Engineer: The starting design is an antibody Fv against an HTH marR-type domain-containing protein from a Thermoprotei archaeon.

Target: MCLEDEEFMVLYAIFKTPSISVNQLYRRLRGRISKVKMIEVLKKLTEAGLVKRVRDPRHKQRIMLFLKDDVQRLARSIVEKTRETAKNSIVERADSLLRKYLIVASKISDPIVRDFLKRLVLAEIAEFLNTNNGLR

Starting heavy (HC) and light (LC) chains: VH: QVQLVQSGAEVKKPGESLKISCKGSGYTSEYELTGWVRQKPGKGLEWVGIILPTLGAARYSPSFQGLVTFSADKSSSTAYLQWSSLQASDTAIYYCARFDALTPRVPFEVWGQGTTVTVSS VL: QSVLTQPPSASGTPGQRVTISCSGGSSNIGSSSVNWYQQLPATAPKLLIYNNNKRPSGVSDRFSGSKSGTSASLAISGLQSVDEADYFCAADDDSDDPILFGGGTKLTVL

Here is the predicted structure of the unmutated complex.
């Protein structure tokens, strides 16, 4: 089973900003996903155990969103440590991201988590290529 | 076994546009990067840039930024290099090369045969 | 603007050992792996050495590479007439260029 595009967009946004509220998530993704579809996706991902919904005890109407702890940790280990060691070299950064992904993925039986991490790696490579095209 | 086949030689005049191709055969990975290299007559190799065909993300050498455009068609395993307005200084052989880190770490092991571009008035 | 520096030519006689140097800086050779390419007349470049000193399958063990600081070296032992070609070093750069090449060394076998 593979992630739909909307499912990846939601997981990735929560990865980038742990504790993001449902309203903040919609504001980030509007124009790419309808509010109805986003809520449907959140429900599916929560039922699958990939997203945790935590009610803010100080603001009872606020729902904070987190990835499953181990998924967040695995994604961070691929992305953040590679960024610290692979400065501006495209080849070395892509190699480091892909090698870390391959090691991590070989230990994961959940095909949805593997698909998320794969798409995360692609998104990180694309971001690096585009960010370093200078001012143009 | 992967092979890269490039489009045939081109003879053009200054100001004309041109699009050349680099077609891969065999299995194509989602992580494949395609690089482009220029070699002017009697000169060395110059890096033009690199593209991730899966997402269309590209990075150009500063010398080529704004002068060329990379594109790709994943369904046909083809990468493209194009000019909107050729100049005589674009006369060269253009090579494509492939990097796929999902296999053993051998960067740019596979090269196309080259496309000769001649721009003269 | 930075370019990897190679001698424009080198020569040797059959059976001898020849070395080709490649000089760069801290932003390229000093911080990333060096590759070497062989280009026979009228052909595409062929990867000869990668990751400083590794040979792809099918490349003779007469070819060896090394790196020290901001310089790299390609060595060819037991020189043969078929080794007559252009040789290019390459390295990633932490500038806007993804890869730098050396200017190339034309090797002549006397």
């Amino acid at each position: 089973m593979c992630l739909e595009d909307e499912e990846f967009m939601v997981l990735y946004a929560i990865f980038k900003t742990p504790s993001i509220s449902v309203n903040q998530l919609y504001r980030r993704l509007r124009g790419r996903i309808s509010k109805v579809k986003m809520i449907e996706v959140l429900k599916k991902l929560t039922e699958a155990g990939l997203v945790k919904r935590v009610r803010d005890p100080r603001h009872k109407q606020r729902i904070m969103l987190f990835l499953k702890d181990d998924v967040q940790r695995l994604a961070r280990s691929i992305v953040e440590k590679t960024r610290e060691t692979a400065k501006n070299s495209i080849v070395e950064r892509a190699d480091s991201l892909l090698r870390k992904y391959l090691i991590v993925a070989s230990k994961i039986s959940d095909p949805i988590v593997r698909d998320f991490l794969k798409r995360l790696v692609l998104a990180e490579i694309a971001e690096f290529l585009n960010t370093n095209n200078g001012l143009r | 076994q992967v092979q890269l086949v490039q489009s045939g030689a081109e003879v053009k005049k200054p100001g004309e546009s041109l699009k050349i191709s680099c077609k891969g055969s065999g299995y194509t990975s989602e992580y494949e990067l395609t690089g482009w290299v220029r070699q002017k007559p009697g000169k060395g190799l110059e890096w033009v840039g690199i593209i991730l065909p899966t997402l269309g993300a590209a990075r150009y050498s500063p010398s080529f930024q704004g002068l060329v455009t990379f594109s790709a068609d994943k369904s046909s395993s083809t990468a493209y290099l194009q000019w909107s307005s050729l100049q005589a200084s674009d006369t060269a052989i253009y090579y494509c090369a492939r990097f796929d880190a999902l296999t053993p770490r051998v960067p740019f092991e596979v090269w196309g045969q080259g496309t000769t571009v001649t721009v003269s008035s | 603007q930075s370019v990897l520096t190679q001698p424009p030519s080198a020569s040797g006689t059959p059976g001898q050992r020849v070395t080709i140097s490649c000089s760069g800086g801290s932003s390229n050779i000093g911080s990333s792996s060096v590759n070497w390419y062989q280009q026979l007349p009228a052909t595409a470049p062929k990867l000869l050495i990668y990751n400083n000193n590794k040979r792809p399958s099918g490349v003779s063990d007469r070819f060896s590479g090394s790196k020290s600081g901001t310089s790299a070296s390609l060595a060819i032992s037991g020189l043969q007439s078929v080794d007559e070609a252009d040789y290019f070093c390459a390295a990633d750069d932490d500038s806007d260029d993804p890869i730098l090449f050396g200017g190339g060394t034309k090797l002549t076998v006397l």

How does it sit?

Analyst: Numbering each chain sequentially, HC Y31, L52, L55 and A57 cover a largely hydrophobic helical face around target L122, I125 and L129. HC E30 and R105 form salt bridges with target K118 and D95, while LC CDR3 meets target N88 and S89. All structures and outcomes here are computed predictions, not measurements.

Engineer: LC D92 hydrogen-bonds to target S89, near target E92. What does D92W do?

Analyst: Predicted binding is sharply reduced, and no reliable pose emerges. Tryptophan probably crowds this polar spot and forfeits the hydrogen bond.

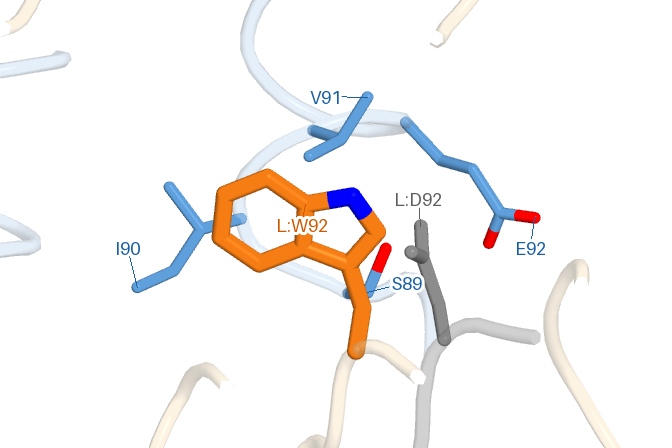
LC D92W beside target S89, I90, V91 and E92, with the old side chain gray, the new orange and target residues blue. Here and below, any dashes link polar atoms that lie close in one sampled model; a bond that most other predictions lack is treated as absent in the text.

Engineer: And LC D92K, reversing the charge near target E92?

Analyst: It scores below the baseline, with an uncertain pose. Aspartate's bond to target S89 seems to matter more than relieving repulsion.

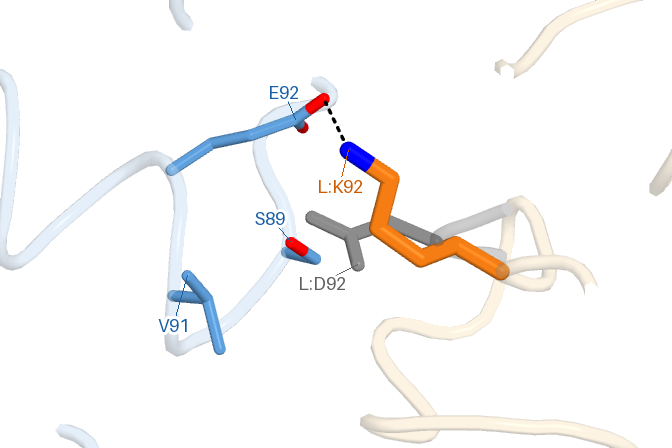
LC D92K with target S89, V91 and E92.

Engineer: HC A101, in CDR3, rests against target L98. What about A101V?

Analyst: Predicted binding is improved, making this the baseline. Valine grazes target A94, L98, V121 and I125, plausibly filling hydrophobic space. HC R59 also gains a hydrogen bond to target F128's backbone.

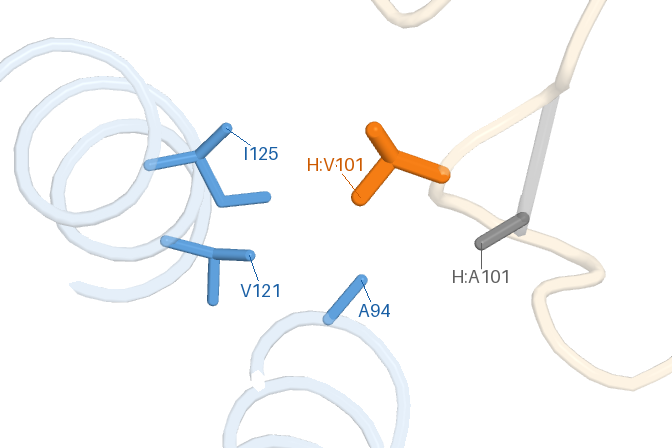
HC A101V with target A94, V121 and I125, the old binder overlaid on the new pose.

Engineer: HC Y31 touches target K118 and L122, while HC V106 has no steady contact. How do Y31F and V106L fare together?

Analyst: Predicted binding is essentially unchanged, so the baseline stays. F31 adds target L98 and V121, and L106 remains out of contact; the extra packing brings no evident gain.

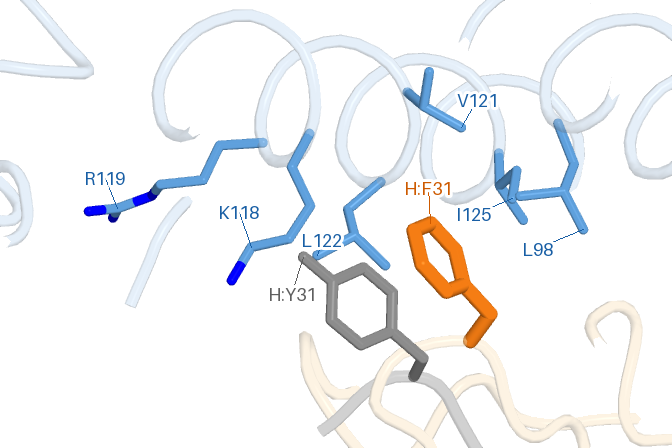
HC Y31F among target L98, K118, R119, V121, L122 and I125.

Engineer: LC D92 now touches target V91 as well as S89. What about D92T?

Analyst: This variant scores far below the baseline and lacks a dependable pose. Even a small polar replacement falls short, suggesting that aspartate's particular hydrogen-bonding geometry matters.

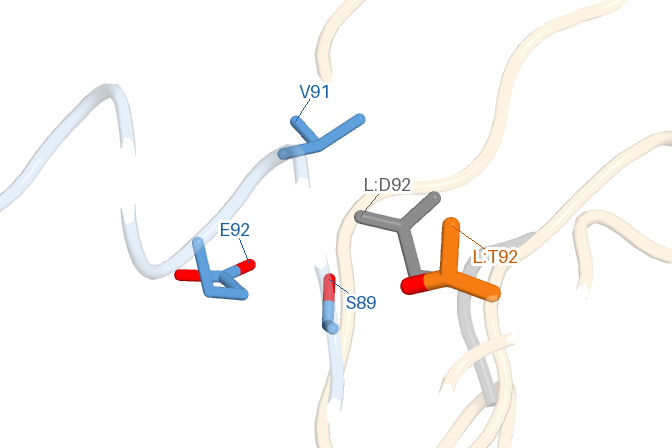
LC D92T with target S89, V91 and E92, overlaid on the earlier design's pose.

Engineer: Suppose HC V101L, where valine lightly meets that hydrophobic patch, accompanies HC V106L, away from the target?

Analyst: The pair is predicted to be advantageous and is carried forward. L101 settles against target A94, while L106 makes no steady contact. Leucine's longer reach may help, though neither substitution is isolated.

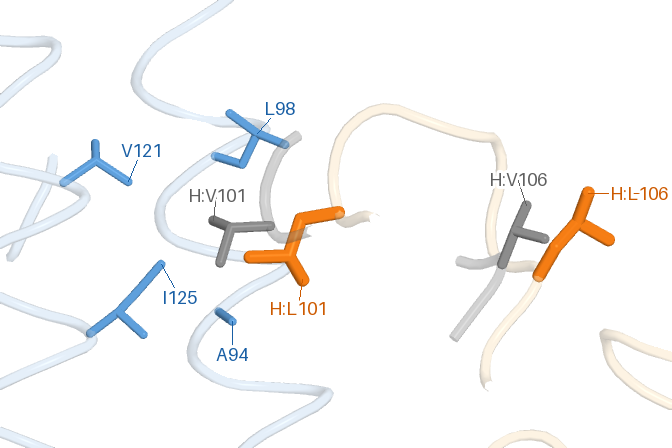
HC V101L and V106L, with target A94, L98, V121 and I125.

Engineer: HC Y31 now contacts target L98, V121 and L122 and hydrogen-bonds to K118's backbone. What does Y31F do alone?

Analyst: It scores above the baseline and replaces it. Phenylalanine gives up the hydrogen bond but lies against all four residues. Given the earlier neutral pairing, its benefit may depend on neighbors such as HC L101.

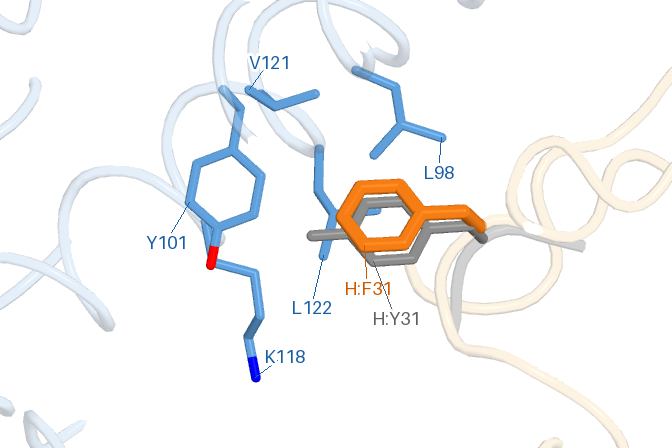
HC Y31F with target L98, Y101, K118, V121 and L122.

Engineer: HC L52 contacts target L122 and I125, and LC D94 hydrogen-bonds to target N88's backbone. What about L52P with D94F?

Analyst: They are predicted to be severely damaging, leaving no trustworthy pose. Proline could distort HC CDR2, or phenylalanine could be too bulky for a polar edge.

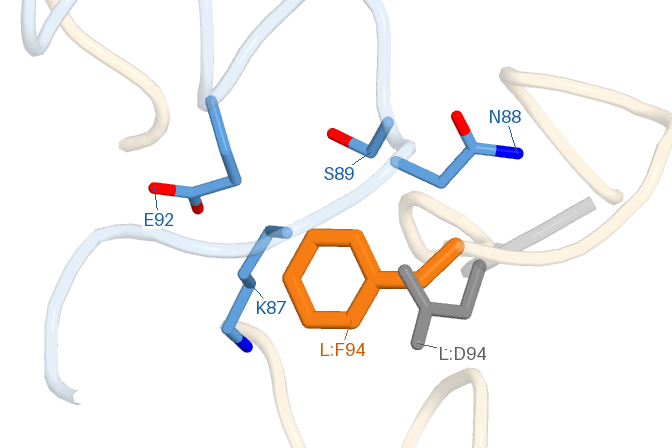
LC D94F with target K87, N88, S89 and E92, overlaid on the earlier design's pose.

Engineer: LC S32, in CDR1, has no steady contact. And S32T?

Analyst: It is predicted to be tolerated, without displacing the baseline. Threonine reaches target E92, apparently too peripheral a contact to matter.

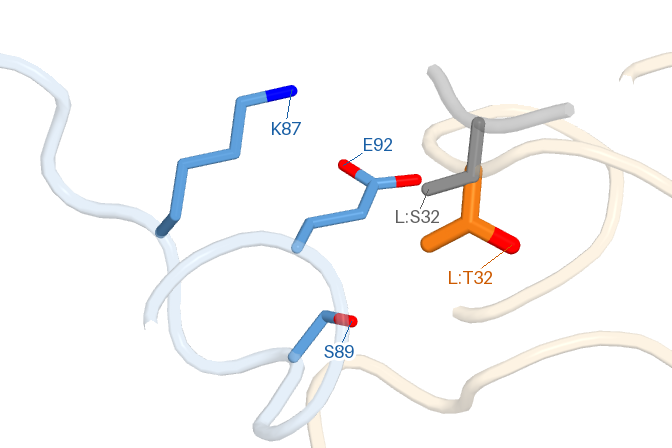
LC S32T with target K87, S89 and E92.

Engineer: HC E30 pairs with target K118, and LC D96 hydrogen-bonds to target N132. What follows from E30Q plus D96T?

Analyst: Predicted binding is reduced. Q30 hydrogen-bonds to K118 without the charge pairing, and T96 loses steady contact. Either loss could be responsible.

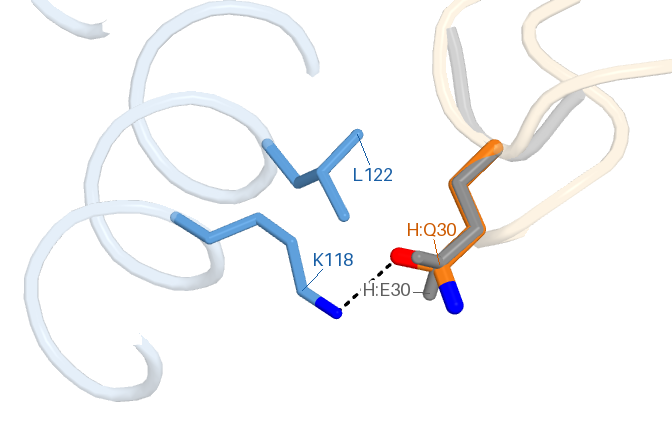
HC E30Q with target K118 and L122.

Engineer: How about HC L52I, against target L122 and I125, with HC F108Y, where phenylalanine brushes target V91?

Analyst: The variant falls far below the baseline, its pose unresolved. Isoleucine's branching near the backbone may fit poorly, or tyrosine's hydroxyl may be unwelcome in hydrophobic surroundings.

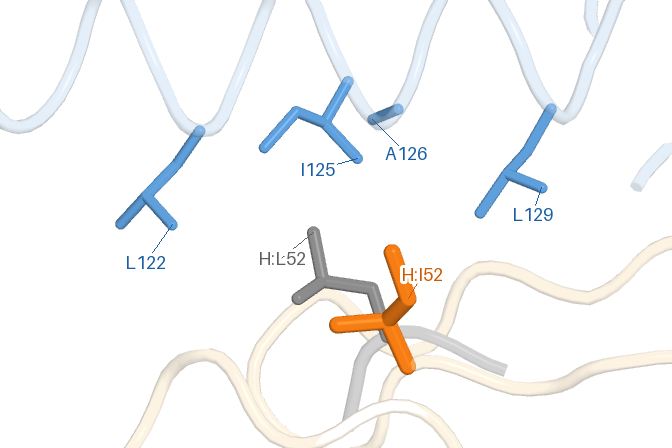
HC L52I with target L122, I125, A126 and L129.

Engineer: HC L33 skims target I125, and HC L102 contacts target L98. What about L33M with L102F?

Analyst: Together they are predicted to be damaging. M33 also brushes target I90, and F102 adds target L102, so the contacts don't explain the decline.

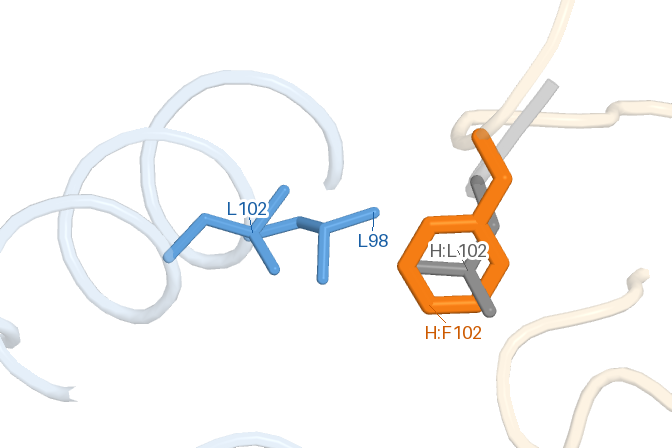
HC L102F with target L98 and L102.

Engineer: HC R59 lies against target I90 and L129 and bonds to the F128 and L129 backbone. Suppose R59Y joins HC L102H, beside target L98?

Analyst: Predicted binding drops steeply. Y59 keeps I90 and meets target N132 and N133, but the backbone bonds vanish, and H102 loses steady contact. Losing arginine's hydrogen-bond donors, leucine's hydrophobic packing, or both could explain it.

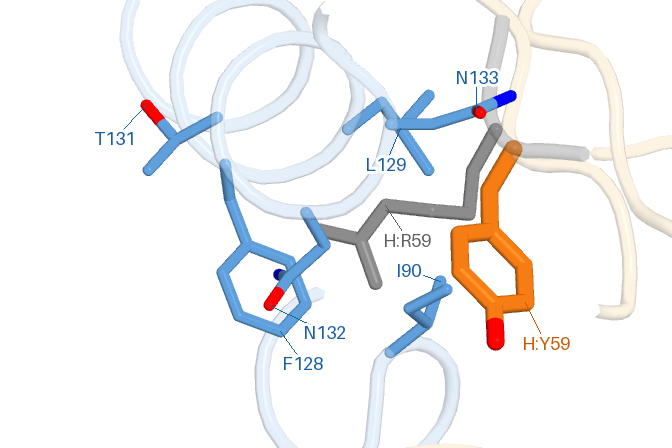
HC R59Y with target I90, F128, L129, T131, N132 and N133.

Engineer: HC A58's backbone bonds to target N133, and LC D94 bonds to target N88. What do A58P and D94E do?

Analyst: They score below the baseline. P58 only grazes target L129 and N130, and E94 grazes target K87. Proline lacks a backbone NH and may shift the loop, since HC R59 also loses its bonds to the target backbone, but glutamate could contribute.

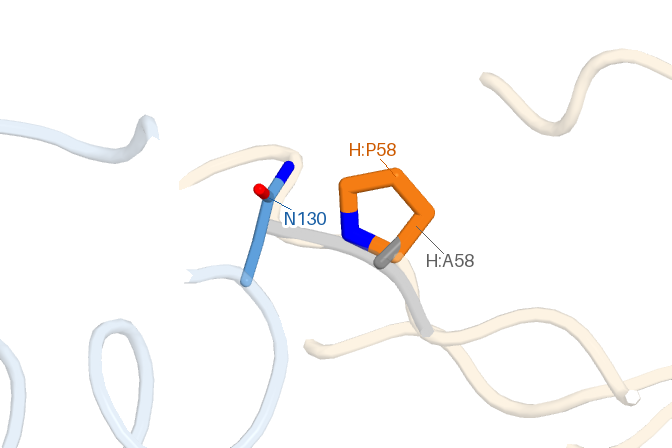
HC A58P with target N130.

Engineer: HC L55 contacts target L122 and A126. What about L55M with LC D94S, again at target N88?

Analyst: Predicted binding is improved, and both are kept. M55 additionally reaches target A123, while S94 trades the N88 bond for light contact with target K87 and S89. Flexible methionine may follow the helix better, though the credit cannot be divided.

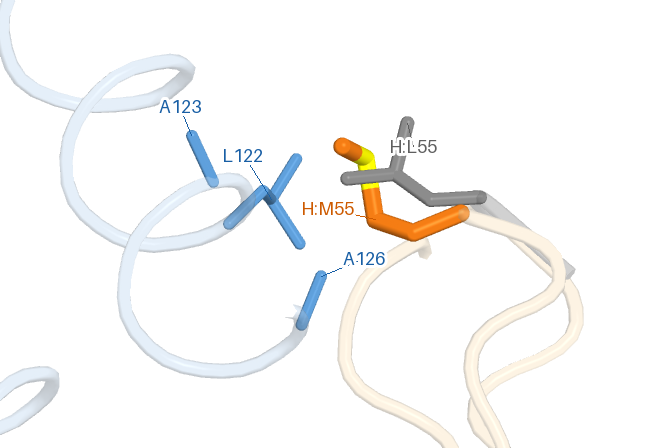
HC L55M with target L122, A123 and A126.

Engineer: Which design is best overall?

Analyst: This one, carrying HC Y31F, L55M, A101L and V106L with LC D94S. It scores far above the start, with a confidently predicted interface.

Its sequences: VH: QVQLVQSGAEVKKPGESLKISCKGSGYTSEFELTGWVRQKPGKGLEWVGIILPTMGAARYSPSFQGLVTFSADKSSSTAYLQWSSLQASDTAIYYCARFDLLTPRLPFEVWGQGTTVTVSS VL: QSVLTQPPSASGTPGQRVTISCSGGSSNIGSSSVNWYQQLPATAPKLLIYNNNKRPSGVSDRFSGSKSGTSASLAISGLQSVDEADYFCAADDSSDDPILFGGGTKLTVL

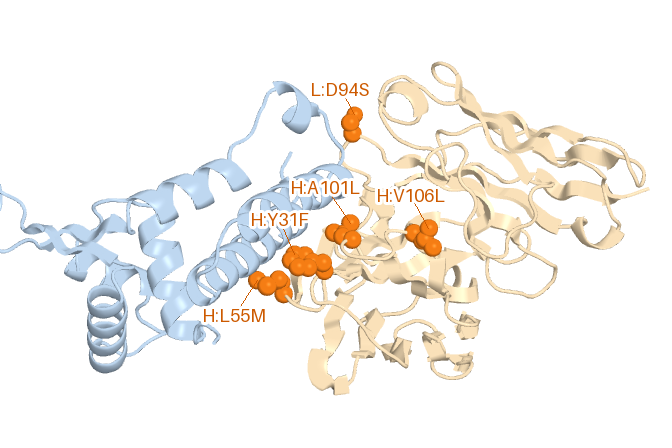
The final complex, target pale blue and binder pale orange, with side chains changed from the start as orange spheres.

Engineer: What does this target want from a binder?

Analyst: The predictions favor hydrophobic cover over target L98, V121, L122, I125, A126 and L129, supplied by HC F31, L52, M55, A57 and L102. HC 101 prefers a larger aliphatic side chain than alanine, although L101 shows no steady contact in the final pose.

Around that core, they favor keeping the polar partners: LC D92 for target S89 most clearly, HC E30 for target K118, HC R59 and A58's backbone near target F128 to N130, and LC D96, which ends up paired with target R136. HC R105 holds its salt bridge with target D95, but is untested.

They argue against replacing LC D92 and, less directly because those substitutions come in pairs, against prolines in HC CDR2, changing HC L52, neutralizing those charged partners or putting rings at HC 102.